# Minibinder variants against a helix-turn-helix type 11 domain-containing protein

The target was a helix-turn-helix type 11 domain-containing protein from Levilactobacillus namurensis.

Target sequence: MNQQAALRFLQQNGMKHTPASLQRLIEDGRVTASRQAENLEVDAASLRAYVDQFQRELKSIQRGGFPGPLGF

Starting binder: FARRLRALGLGGLRTFEDLADSVQRFMEHVANVLPNSFVEEVDRFIDEFRRARRRGDRRRQRRVYRRFVRRFGRKLPRAFRRAAYLLLAALRLA

Predicted complex (target, then binder):
């Protein structure tokens, strides 16, 4: 999907992202994307996986845990 | 490393980089939970922290995150504030 569709997908899942923050996710390997000419093509499966992990991390924080490799 | 963090309930951490990754991800969650007017300011802290991570500058990582907690800690819901302070303590002990 293109950048605009990826940002809309994130917004529909309750997440606040900008072109800059999405690019950060790609650079950090959190989301997979390729550049075709001047266009960014975001891998839909990787974006869904990022959303699912973000939501699990949120639940963990709410239960007294932490995000990332600290577990739950 | 893990022994120093055990007293904070963080004894499962393997490396400083694991801790730093958790801190960066936590700041991303803060950006999402605060009012939209704070998003750009939080993103600036994330970018500073991320740059310090790439340089391996642990002192800068602690300093950036301490400023972050000082700026936003009292604005956070209780569970987020608890996590914020524990992660700061962990960075200072590491």
């Amino acid at each position: 999907m293109n950048q605009q569709a990826a940002l809309r997908f994130l917004q529909q899942n309750g997440m606040k992202h900008t072109p800059a923050s999405l690019q950060r996710l790609i650079e950090d390997g959190r989301v997979t994307a390729s550049r075709q000419a001047e266009n960014l093509e975001v891998d839909a499966a990787s974006l869904r996986a990022y959303v699912d992990q973000f939501q699990r991390e949120l639940k963990s924080i709410q239960r007294g845990g932490f995000p990332g490799p600290l577990g739950f | 490393f893990a022994r120093r963090l055990r007293a904070l309930g963080l004894g499962g951490l393997r490396t400083f980089e694991d801790l730093a990754d958790s801190v960066q991800r936590f700041m991303e969650h803060v950006a999402n939970v605060l009012p939209n007017s704070f998003v750009e300011e939080v993103d600036r802290f994330i970018d500073e922290f991320r740059r310090a991570r790439r340089r391996g500058d642990r002192r800068r990582q602690r300093r950036v995150y301490r400023r972050f907690v000082r700026r936003f800690g009292r604005k956070l819901p209780r569970a987020f504030r608890r996590a914020a302070y524990l992660l700061l303590a962990a960075l200072r002990l590491a």

All structures and changes in binding described here were predicted computationally, not measured.

## E28F and A79M

In the starting binder, the first reference, E28 (helix 2) formed a salt bridge with target R30, and A79 (helix 5) rested against target Q62. E28F with A79M was predicted to be very damaging, and both were dropped. No reliable complex emerged, though phenylalanine could not have kept the charge pair.

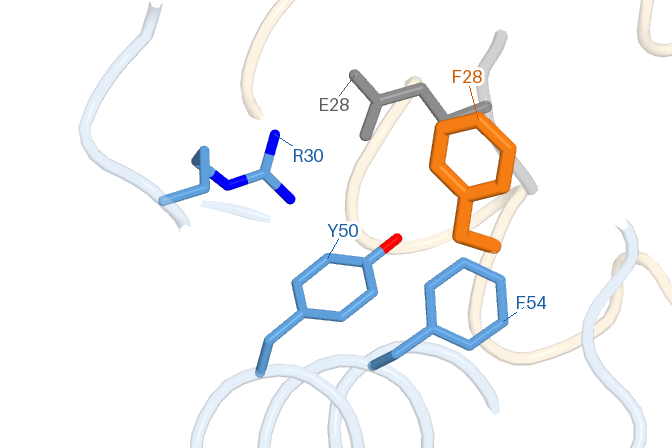
E28F overlaid on the reference pose near target R30, Y50 and F54, with the old side chain gray, the new one orange and target residues blue. These views use one predicted model apiece and draw its polar contacts as dashes; the text goes by what most predictions agree on, which may be fewer bonds.

## N32W and L34R

Binder N32, on helix 2, hydrogen-bonded to target G14 and K16 and touched target F54. The binder's loop residue L34 made a backbone hydrogen bond to K16. N32W with L34R was predicted to be tolerated, without displacing the reference. W32 lay against target M15, K16 and F54, while R34 found no lasting partner. Packing may have offset the lost hydrogen bonds.

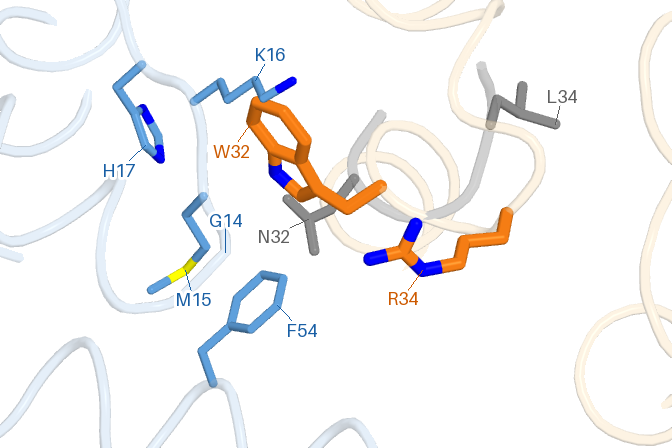
N32W and L34R beside target M15, K16 and F54.

## S22E and F26Y

On binder helix 2, S22 hydrogen-bonded to the backbone of target P67 and touched target L70, while F26 leaned on P67. With S22E and F26Y, the modelled interaction got weaker. Y26 kept its contact, but E22 reached target F66 and G68 instead, and binder D18 and D21 left target P69. The longer glutamate may have disturbed this loop.

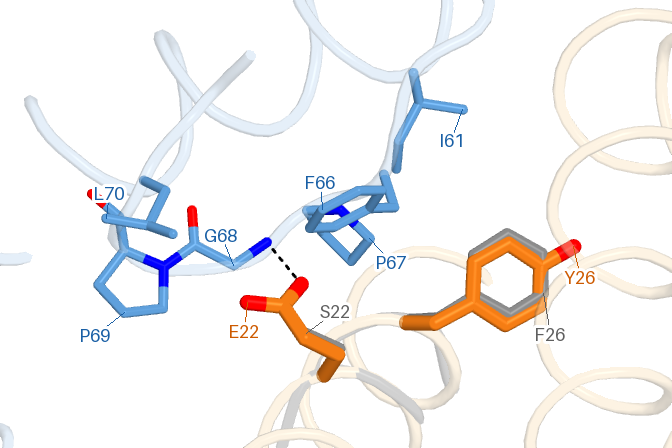
S22E and F26Y along the target loop from F66 to L70.

## S22Y and N32S

Binder S22 held target P67 and L70, and binder N32 met target G14, K16 and F54. Predicted binding was much weaker with S22Y and N32S. The binder shifted, with Y22 against target F66 and F72 and S32 retaining only F54. Tyrosine was possibly too bulky for the original fit.

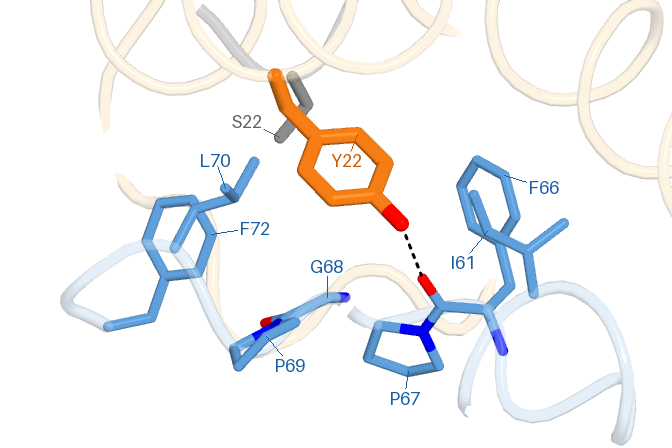
S22Y near target F66, P67, L70 and F72.

## E28M and L34I

Binder E28 paired with target R30, and the backbone of binder L34 bonded to target K16. E28M with L34I was predicted to weaken binding sharply. The binder's placement became uncertain, and losing the acid opposite R30 was again a plausible cause.

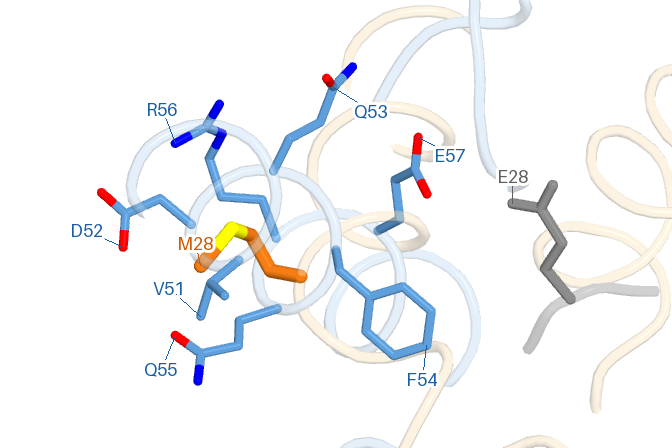
E28M overlaid on the reference pose near target Q53, F54 and E57.

## Q24H and F80L

Binder Q24 (helix 2) hydrogen-bonded to target D28, and binder F80 (helix 5) covered target L58 and I61. Q24H with F80L was predicted to be damaging. H24 only grazed D28, and the smaller L80 reached I61 alone. Either loss could have been responsible.

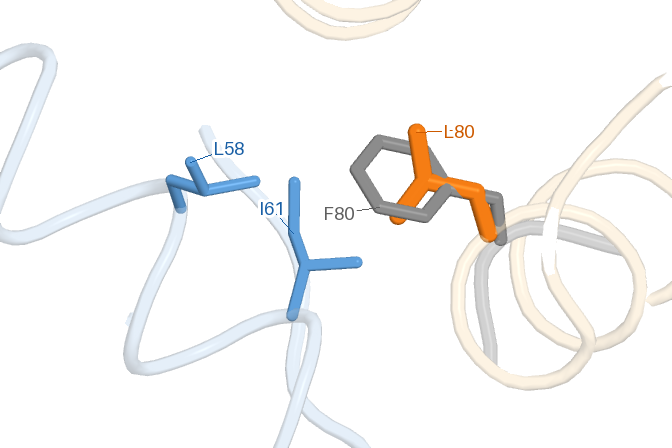
F80L beside target L58 and I61.

## R25Y and A31F

On binder helix 2, R25 formed a salt bridge with target E57 and lay against target R30 and P67, while A31 brushed target K16. The modelled interaction got far weaker with R25Y and A31F. No dependable arrangement was found, so the lost charge and added bulk were only possible explanations.

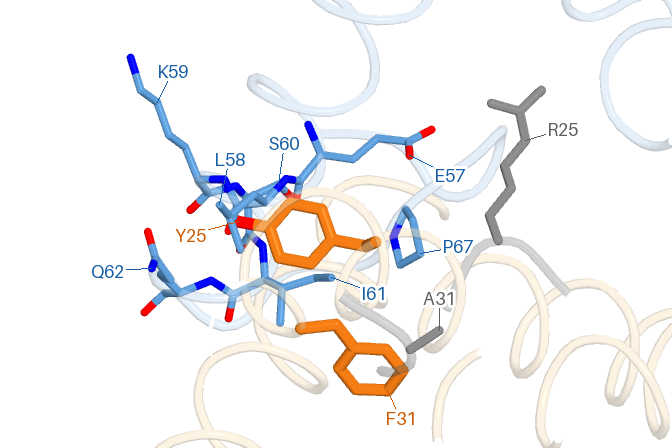
R25Y and A31F overlaid on the reference pose, with target E57, I61 and P67.

## S22D and R25Y

Binder S22 bonded to the backbone of target P67, and binder R25 paired with target E57. S22D with R25Y was predicted to be highly damaging. The binder moved, and D22 made no stable contact. Y25 hydrogen-bonded to E57, perhaps a poor substitute for a salt bridge.

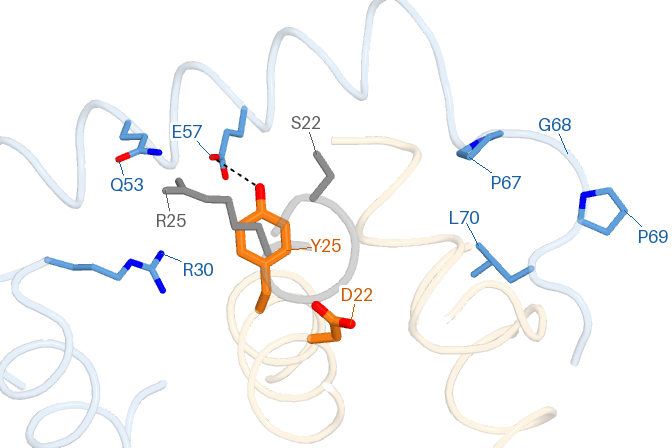
R25Y and S22D near target R30, E57 and P67.

## R25F and A79V

Binder R25 spanned target R30, E57 and P67, and binder A79 touched target Q62. Predicted binding was far weaker with R25F and A79V. The model could not place the binder with confidence. As with tyrosine, an uncharged ring seemed ill suited to facing E57.

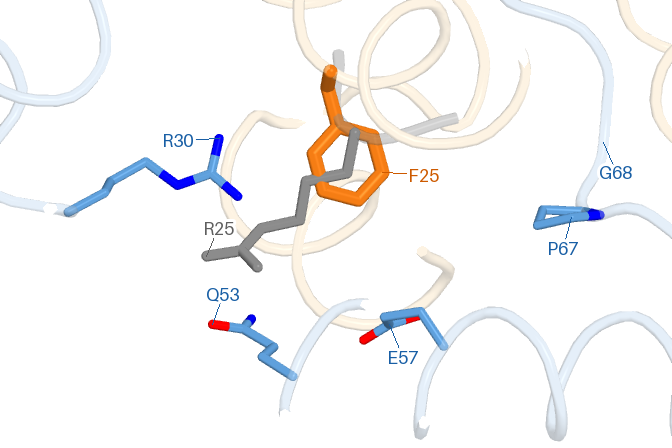
R25F near target R30, E57 and P67.

## N36A and R50K

On binder helix 3, N36 hydrogen-bonded to target K16, while R50 touched target R24 and formed salt bridges with target E27 and D28. N36A with R50K was predicted to weaken binding greatly. Although lysine preserved the charge, no trustworthy complex remained to show why.

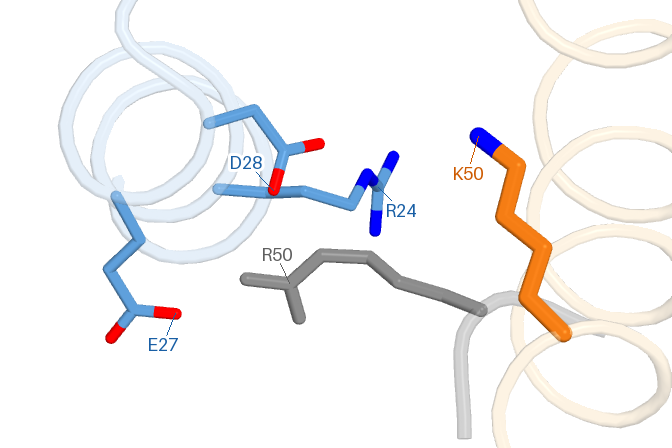
R50K overlaid on the reference pose beside target R24, E27 and D28.

## D18W and L34D

Binder D18, on helix 2, rested on target P69, and binder L34 bonded to target K16 through its backbone. D18W with L34D was predicted to be severely damaging. The binding arrangement was unresolved, leaving the cause unclear.

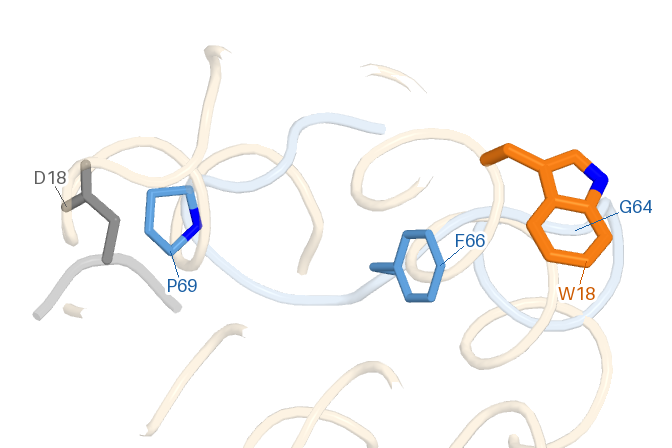
D18W overlaid on the reference pose near target G64, F66 and P69.

## R25K and A83I

Binder R25 contacted target R30, E57 and P67, and binder A83 (helix 5) sat against target F66. The modelled interaction got weaker with R25K and A83I. I83 added target I61, but binder A79 left target Q62. K25 lost E57 and P67 while staying near the like-charged R30, suggesting that arginine's reach mattered as well as its charge.

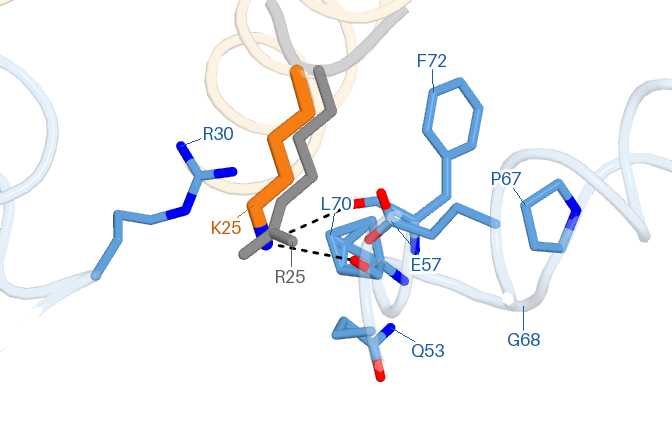
R25K near target R30, E57 and P67.

## S22A and N36D

Binder S22 hydrogen-bonded to target P67, and binder N36 to target K16. S22A with N36D was predicted to weaken binding, so the starting binder remained the reference. D36 gained a salt bridge with K16, but A22 hardly met P67, and binder D18 and D21 left target P69. Serine's hydroxyl probably helped hold that loop.

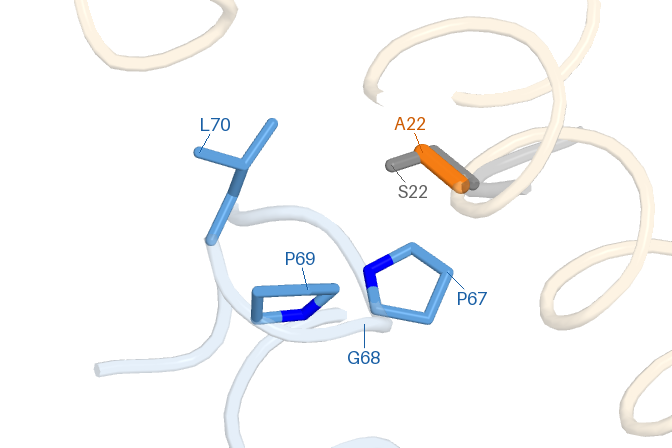
S22A beside target P67, P69 and L70.

## L10A and N32L

Binder L10, on helix 1, touched target F66 and L70, while binder N32 bonded to target G14 and K16 beside F54. L10A with N32L was predicted to be advantageous, and this variant became the reference. A10 lost contact, but binder L8 now met L70. L32 nestled against target M15, K16 and F54, a largely hydrophobic patch that plausibly suited leucine. Neither change was tested alone.

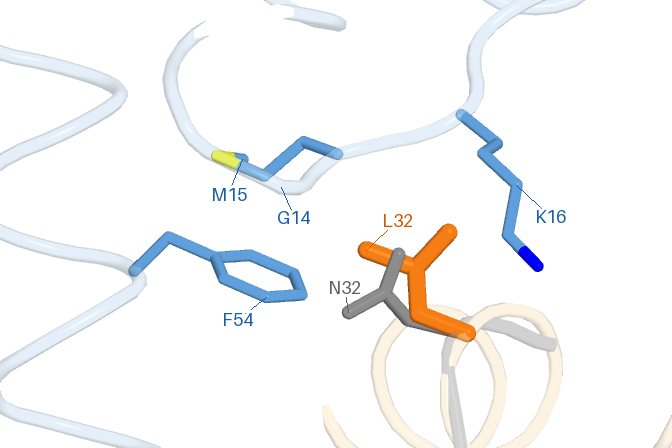
N32L among target G14, M15, K16 and F54.

## R50Y and R54Q

Binder R50 paired with target E27 and D28 but sat near the like-charged target R24. Binder R54, also on helix 3, had no consistent partner. Predicted binding was stronger with R50Y and R54Q, and both joined the reference. Binder Y50 lay against R24 and D28 and hydrogen-bonded to E27, which Q54 only skimmed. Binder R53 took up a salt bridge with D28, so the pair may have relieved repulsion while keeping those acids engaged.

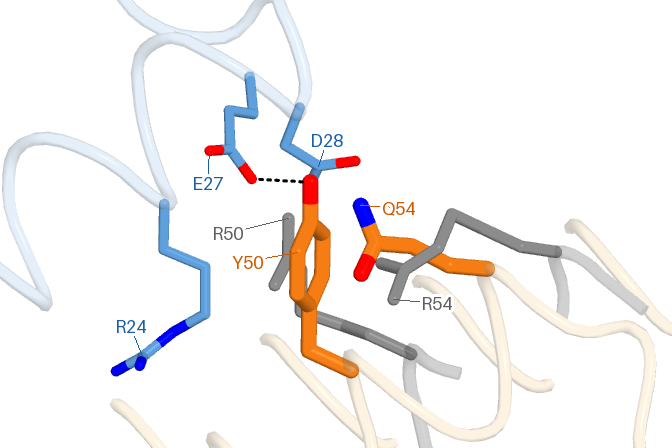
R50Y and R54Q facing target R24, E27 and D28.

## E28H and L32F

Binder E28 still paired with target R30, and binder L32 touched target M15 and F54. E28H with L32F was predicted to be strongly damaging, and the reference stood. No credible pose was obtained. Since the larger tryptophan had been tolerated at binder position 32, the lost salt bridge was the likelier cause.

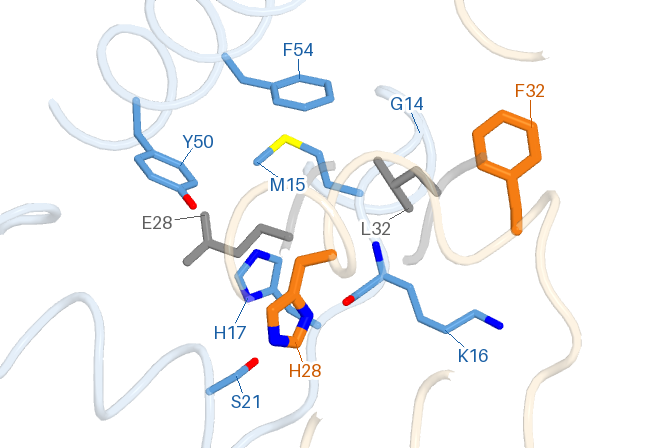
E28H and L32F overlaid on the reference pose near target M15, K16 and F54.

## The final design

The best design carried L10A, N32L, R50Y and R54Q. It had a confidently modelled interface and stronger predicted binding than the start.

Final binder: FARRLRALGAGGLRTFEDLADSVQRFMEHVALVLPNSFVEEVDRFIDEFYRARQRGDRRRQRRVYRRFVRRFGRKLPRAFRRAAYLLLAALRLA

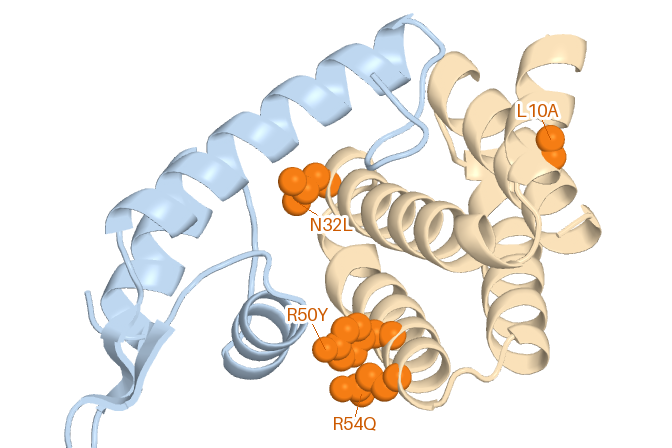
The final complex, with the target pale blue, the binder pale orange and the changed side chains as orange spheres.

## What the predictions favored

Binder helix 2 carried much of the interface. The predictions favored a small hydrogen-bond donor, S22, at the target's P67–L70 loop, the long, basic R25 opposite target E57, and the acidic E28 opposite target R30. Binder H29, never varied, contacted target F54, E57, L58, I61 and P67. Hydrophobic side chains suited binder position 32, against target M15 and F54, and position 80, where phenylalanine covered target L58 and I61.

On binder helix 3, the favored arrangement placed D43 and D47 opposite target R24, with Y50, R51 and R53 engaging target E27 and D28.

The main changes to avoid were replacing binder S22, R25 or E28, since every variant that did so had weaker predicted binding. Because changes always came in pairs, these single-position preferences remained inferences.